# Designing a minibinder against Desulfoluna NifU

A tryptophan, with its broad indole ring, marks a largely helical site on the nitrogen fixation protein NifU from Desulfoluna. Around it lie nonpolar, acidic and basic side chains. The binder is a helical miniprotein of 69 residues.

Target sequence, possibly a single domain of NifU: MDHHEQNFLEQHSDEYIEMAYSYERLERVENPDGYGKRVGDCGDTVEMFLTIEEETIKHVSIQIDGCMNTIACANTVASMTEGRSLDEAWEVTPEKVAGYLKTLEEDHFHCAELSVGAFFLALNDHRQKTRNGWKKTYTH

Starting binder: PSPDEVMDEFEEFLEMDEEEKEEAWPEYVALIRELILSERGYNEVLFYLSEHYGREEAERMAEELRRGQ

Predicted complex (target, then binder):
């Protein structure tokens, strides 16, 4: 562990480090129950792939082209929402993500915004798919 | 109405042109104000406003709705 890496670990919370170095959710899912993609002004890209059963988020898979701050933020969104109902999932905010990580610098708050935005796009995608099916059922 | 049904109607409202929005707004404001009092409703309304008007304007609009304009 070099001197720069040691300073990085000392400057960040355990929560931040755990989320920044967590790679198990990094996978592409071909037929998600909800999909969201957002590209930030900085060029970072977050994709969210939701697995949803009985109005509950079973799993959140992610793909990220960006920095460790963005990885930490996206993993935090996933961690906060897995196992939660869709109603509860809408309660995630960039402020809650930053608060959990504790050491996300103010000039990287947009990484939390990007991650929550991609996640909300995925929730909306699922709702649109369900709304179309619901409308068909309603008219019969 | 359920929160999902209210949000469906709100999304349709946002797709209206400005003249239609002005005529329809009084009917939607009461529904949206009650919804926006919850954490979910606020976040969802802010999401839809951000997609149509951009984040900065959406934040101002959502706060005005919450404060009871």
């Amino acid at each position: 562990m070099d001197h720069h890496e040691q300073n990085f670990l000392e400057q960040h919370s355990d929560e931040y480090i755990e989320m920044a170095y967590s790679y198990e959710r990094l996978e592409r899912v071909e037929n998600p129950d909800g999909y969201g993609k957002r590209v930030g002004d900085c060029g970072d890209t977050v994709e969210m792939f939701l697995t949803i059963e009985e109005e509950t988020i079973k799993h959140v898979s992610i793909q990220i082209d960006g920095c460790m701050n963005t990885i930490a933020c996206a993993n935090t969104v996933a961690s906060m929402t897995e196992g939660r109902s869709l109603d509860e999932a809408w309660e995630v905010t960039p402020e809650k993500v930053a608060g959990y990580l504790k050491t996300l610098e103010e000039d990287h708050f947009h990484c939390a915004e990007l991650s929550v935005g991609a996640f909300f796009l995925a929730l909306n995608d699922h709702r649109q798919k369900t709304r179309n099916g619901w409308k068909k059922t309603y008219t019969h | 109405p359920s929160p999902d049904e209210v949000m469906d109607e709100f999304e349709e409202f946002l797709e209206m042109d400005e003249e239609e929005k002005e005529e329809a707004w009084p009917e939607y404001v009461a529904l949206i104000r009650e919804l926006i009092l919850s954490e979910r409703g606020y976040n969802e309304v802010l999401f839809y406003l951000s997609e149509h008007y951009g984040r900065e304007e959406a934040e101002r609009m959502a706060e005005e709705l919450r404060r009871g304009q």

Every structure and outcome here is a computer prediction, not a measurement. Each variant is built on the current lead, initially the starting binder, and compared with it.

## Glu44 to Asn and Tyr48 to Phe

With Glu44 to Asn and Tyr48 to Phe in binder helix 3, computed binding goes down. Glu44 rests against the target's Trp90, while Tyr48 hydrogen-bonds to its Asn124 and Arg127. The variant gives up a charge and a hydroxyl and cannot be placed reliably, but the two effects are inseparable.

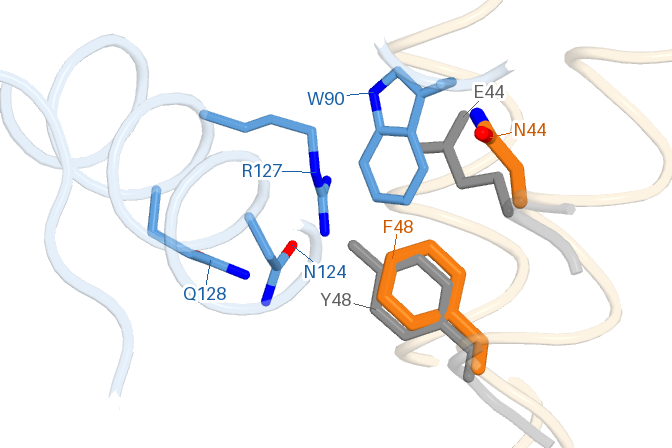
Tyr48 to Phe and Glu44 to Asn near Trp90, Asn124 and Arg127, with old side chains gray, new ones orange and target residues blue. Throughout, dashed lines are the polar contacts of just the one model drawn; a bond that most other predictions lack is treated as absent in the text.

## Asp4 to Tyr and Phe47 to Tyr

Combining Asp4 to Tyr with Phe47 to Tyr brings a large predicted loss. In the lead, Asp4 of helix 1 makes a backbone hydrogen bond with the target's Arg127, and Phe47 of helix 3 nestles among its Trp90, Phe120, Leu121 and Asn124. No dependable complex emerges, and either substitution could be responsible.

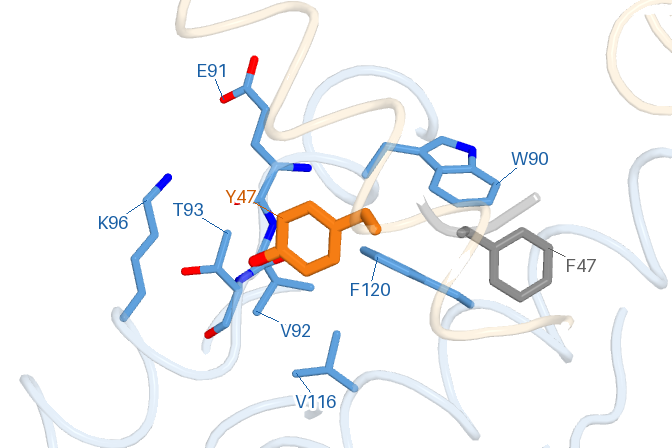
Phe47 to Tyr near the target's Trp90 and Phe120, with the variant overlaid on the earlier pose.

## Glu5 to Lys, Glu11 to Arg and Arg55 to Ile

The variant carrying Glu5 to Lys, Glu11 to Arg and Arg55 to Ile ranks far lower. In helix 1, Glu5 has no lasting contact, but Glu11 pairs with the target's Arg127 and Arg131, which could repel an arginine. Arg55, in helix 4, forms a salt bridge to the target's Glu113. The variant's placement is uncertain, and no single cause stands out.

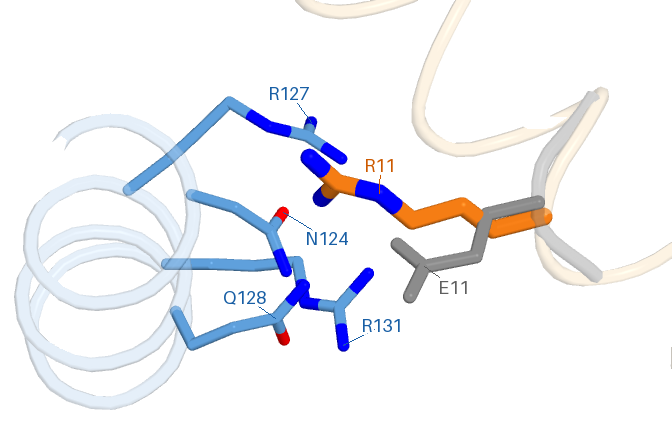
Glu11 to Arg near the target's Arg127, Gln128 and Arg131, overlaid on the earlier pose.

## Glu12 to Ala and Arg40 to Val

Glu12 to Ala plus Arg40 to Val is expected to be a much weaker binder. Glu12, in helix 1, only grazes the target's Lys135, whereas Arg40, in helix 3, lies against Trp90 and forms a salt bridge with Asp87. Valine offers neither reach nor charge, making it the likelier, though unproven, reason the variant finds no reliable position.

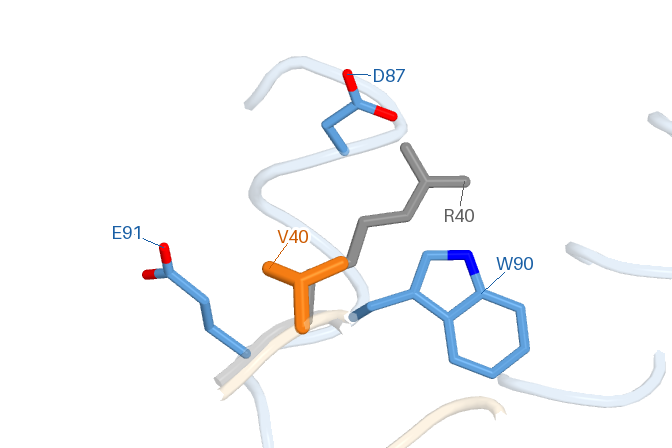
Arg40 to Val beside the target's Asp87, Trp90 and Glu91.

## Arg55 to Ile

On its own, Arg55 to Ile sends computed binding sharply down. Isoleucine cannot replace the salt bridge to the target's Glu113, and the modelled complex becomes uncertain. This suggests that helix 4 needs a long, charged side chain here.

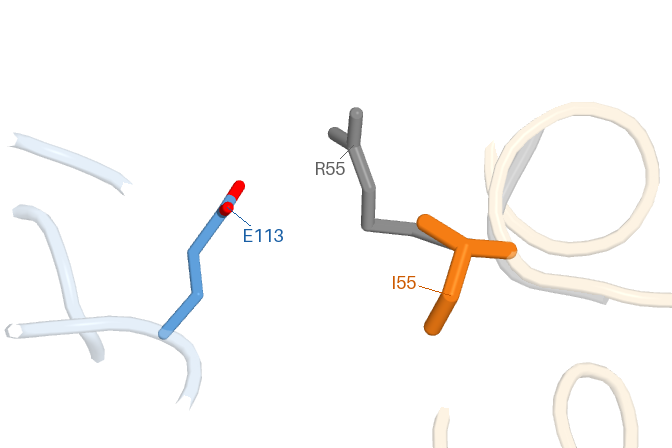
Arg55 to Ile beside the target's Glu113.

## Phe47 to Tyr

For Phe47 to Tyr alone, the predicted effect is strongly negative. Only a hydroxyl is added, yet no convincing binding mode remains. The patch around the target's Trp90, Phe120 and Leu121 may lack room or a polar partner for it.

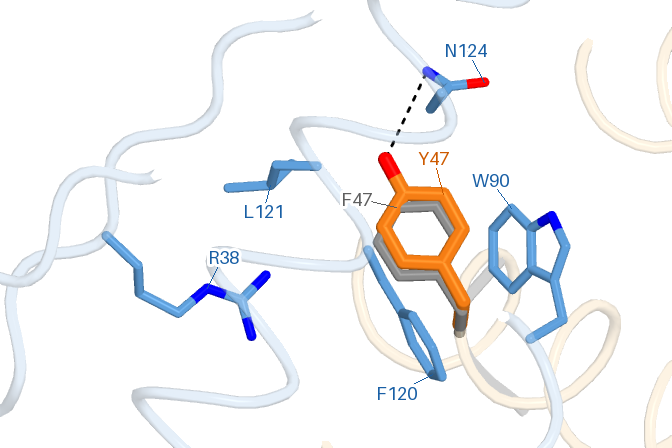
Phe47 to Tyr among the target's Arg38, Trp90, Phe120, Leu121 and Asn124.

## Glu39 to Trp and Phe47 to Tyr

Pairing Glu39 to Trp with Phe47 to Tyr ranks far lower. Glu39, in helix 3, sits near the like-charged Glu91 of the target but forms a salt bridge with Lys96. Tryptophan would remove repulsion and attraction alike. The complex is again poorly defined, and since Tyr47 alone does that, little is learned about position 39.

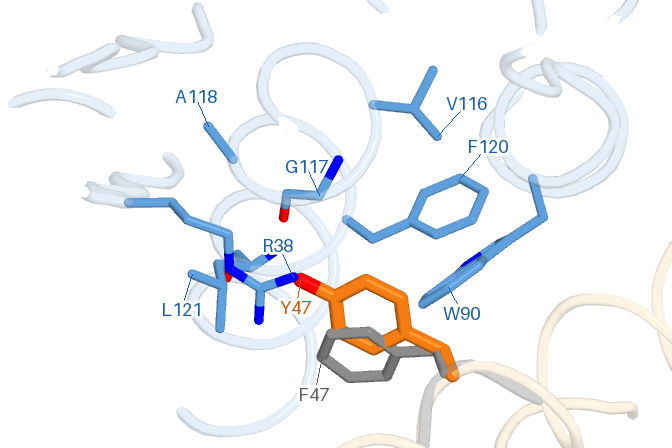
Phe47 to Tyr near the target's Trp90, Phe120 and Leu121, overlaid on the earlier pose.

## Asp8 to Asn

Asp8 to Asn gives a predicted gain and becomes the current lead. This helix 1 residue gives up its salt bridges to the target's Arg127 and Arg131 but still lies against them. Arg127 now pairs with the binder's Asp4 and Glu44 instead of Glu11, though it also nears the like-charged Arg40. Perhaps a neutral amide eases crowding among the binder's acids, letting the arginine find better partners.

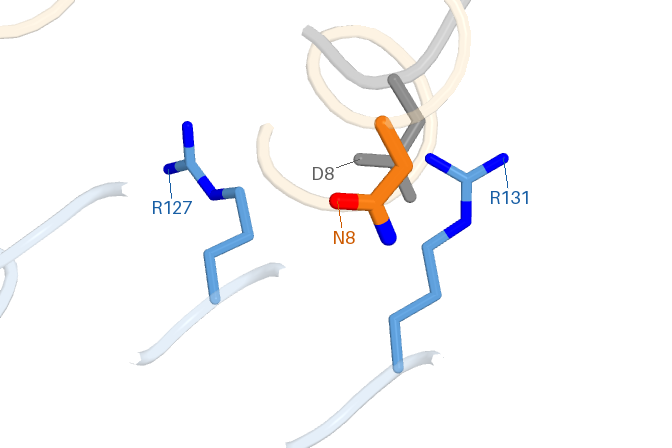
Asp8 to Asn beside the target's Arg127 and Arg131.

## Asn43 to Ser

Computed binding goes down with Asn43 to Ser in helix 3. Like asparagine, serine hydrogen-bonds to the backbone of the target's Trp90 and touches Phe120. The contacts leave the loss unexplained, although the smaller side chain may fit less snugly.

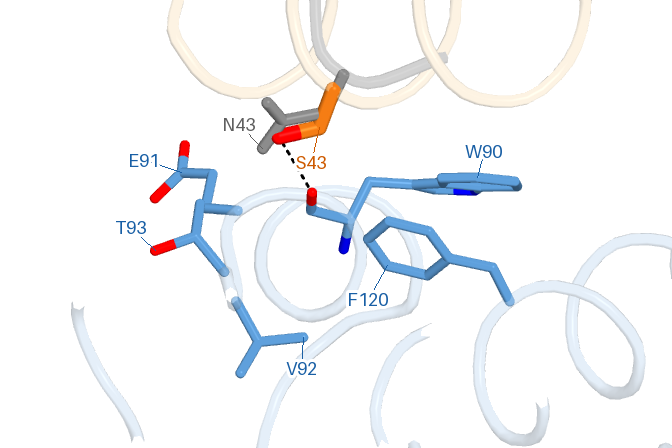
Asn43 to Ser near the target's Trp90 and Phe120.

## Phe47 to Met

Phe47 to Met produces a large predicted loss. Methionine is nonpolar but flexible, and in place of the flat ring against the target's Trp90 and Phe120 it yields no trustworthy complex. Together with the tyrosine result, this suggests that the patch selects for shape as well as hydrophobicity.

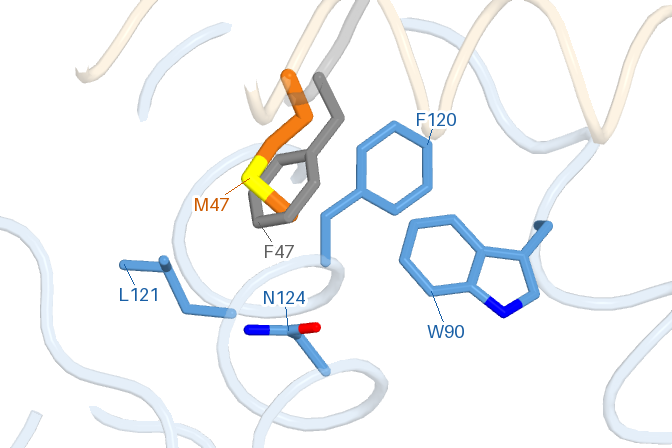
Phe47 to Met among the target's Trp90, Phe120, Leu121 and Asn124.

## Glu11 to Asp

Glu11 to Asp leaves computed binding about the same, and the lead stands. In this Asn8 background, neither acid keeps a consistent hold on the target, so shortening the side chain plausibly matters little.

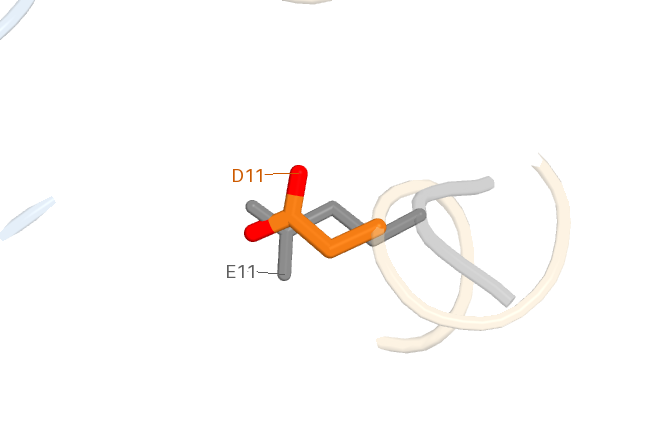
Glu11 to Asp, with no target residue close enough to draw.

## Glu44 to Val

Glu44 to Val is expected to be a weaker binder. Valine still touches the target's Trp90 but cannot form the salt bridge with Arg127, and the binder's Arg40 loses its hold on Asp87 and Trp90. New contacts from Met7 and Asn8 apparently do not compensate, suggesting that the acid helps organize this region.

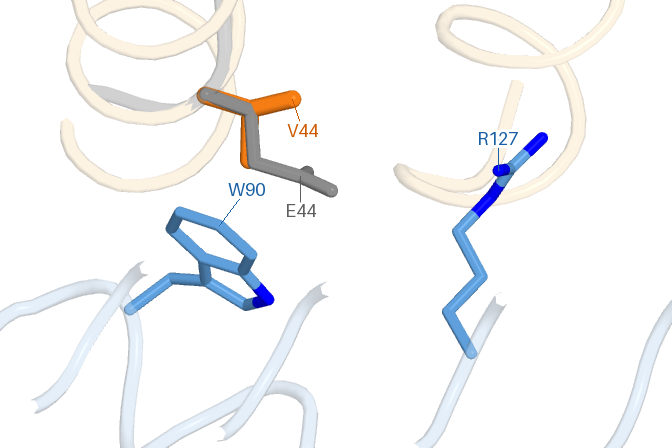
Glu44 to Val beside the target's Trp90 and Arg127.

## Asp4 to Asn and Glu11 to Asp

Together, Asp4 to Asn and Glu11 to Asp rank higher, and both are carried forward. Asn4 rests against the target's Arg127 without the former salt bridge, while Asp11 now pairs with Arg127 and Arg131 and hydrogen-bonds to Gln128. Arg127 also gains a hydrogen bond from the binder's Asn8 and parts from Arg40 and Glu44. Asp11 alone was neutral, so the gain may come from Asn4 or from the combination.

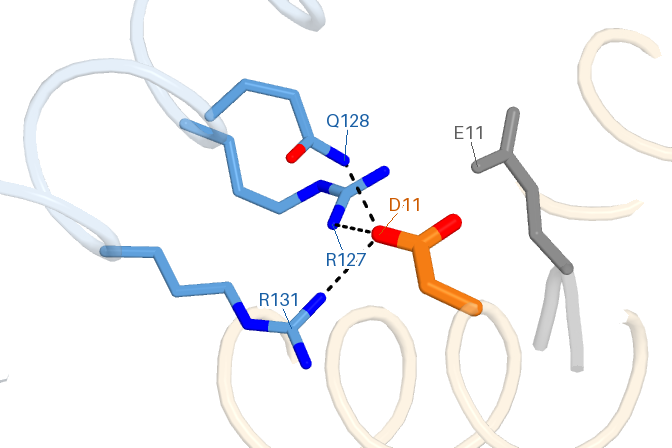
Glu11 to Asp facing the target's Arg127, Gln128 and Arg131.

## Glu12 to Asp

With Glu12 to Asp, computed binding goes up, making this the current lead. Both acids form a salt bridge with the target's Arg131, and the binder's Arg55 loses its link to Glu113 in this model. The contacts do not account for the gain, though a shorter acid may sacrifice less flexibility on pairing.

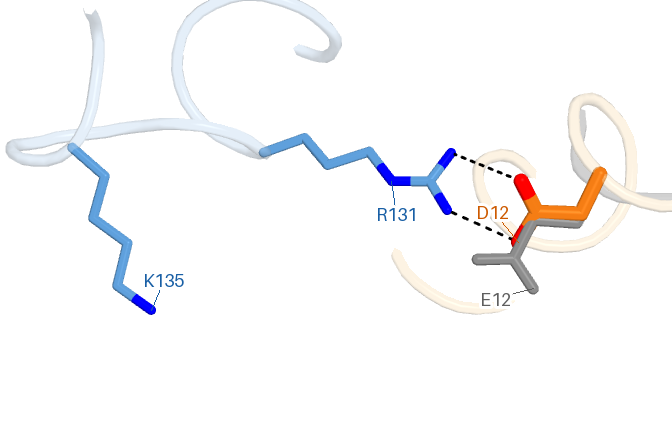
Glu12 to Asp near the target's Arg131 and Lys135.

## Glu23 to Arg

The predicted effect of Glu23 to Arg is negligible, so the lead is unchanged. Neither side chain engages the target from this helix 2 position, which probably explains why the charge reversal is tolerated.

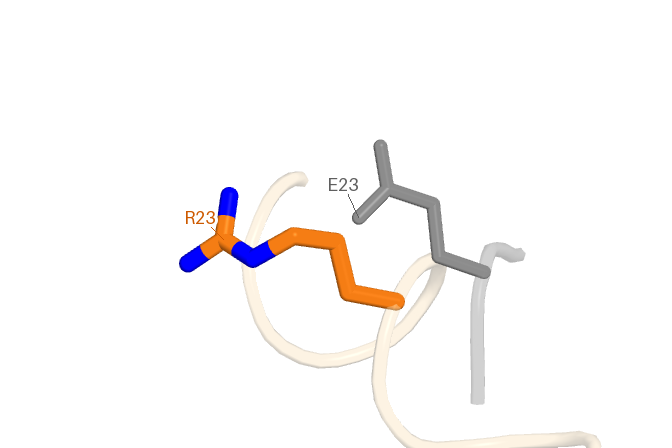
Glu23 to Arg, with no target residue near enough to show.

## Glu9 to Arg, Leu35 to Phe and Tyr48 to Val

Glu9 to Arg, Leu35 to Phe and Tyr48 to Val jointly give a predicted gain, and all are kept. Positions 9 and 35, in helices 1 and 2, make no lasting target contact. Tyr48 by now only brushes the target's Arg127, and Val48 lightly touches Asn124 and Arg127. Elsewhere, Glu44 regains its salt bridge with Arg127, Asn43 meets Phe120 and Asp11 bonds to Gln128, while Phe47 leaves Arg38 and Gly117. The benefit may be indirect and cannot be assigned to one substitution.

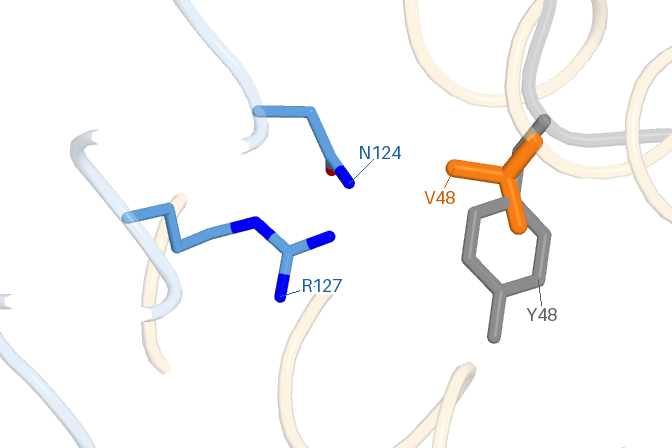
Tyr48 to Val near the target's Asn124 and Arg127.

## The final design

This last variant is the best overall. It ranks far higher than the starting binder and has a confidently predicted interface, carrying Asn4, Asn8, Arg9, Asp11, Asp12, Phe35 and Val48.

Final binder: PSPNEVMNRFDDFLEMDEEEKEEAWPEYVALIREFILSERGYNEVLFVLSEHYGREEAERMAEELRRGQ

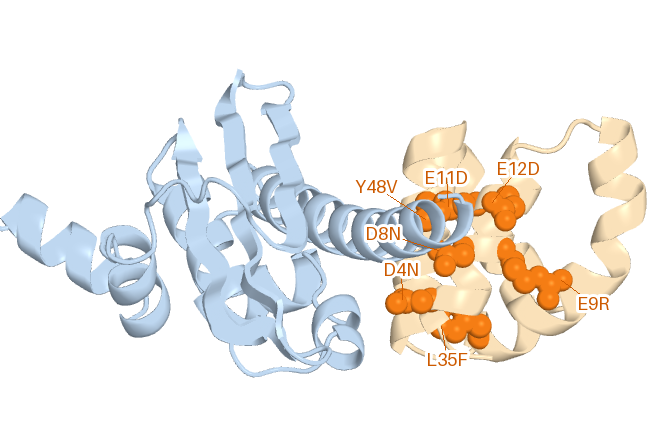
The final complex, with the target pale blue, the binder pale orange and side chains that differ from the start as orange spheres.

## What this target wants

The predictions favor phenylalanine at binder position 47, against the target's Trp90, Phe120, Leu121 and Asn124. Nearby, they favor Asn43 bonding to the backbone of Trp90 and Glu44 reaching Arg127.

Complementary charges surround this center. The binder's Arg55 pairs with Glu113 in the final model, Arg40 with Asp87, Glu39 with Lys96 and Glu51 with Arg38, although only Arg55 was tested alone. Facing the target's Arg127 and Arg131, the preferred helix 1 has neutral amides at positions 4 and 8 and short acids at 11 and 12, so more negative charge is not automatically better.

The modelled results argue against tyrosine or methionine at 47, serine at 43, valine at 44 and isoleucine at 55. Arginine at 11 and valine at 40 are also suspect, but were seen only alongside other substitutions.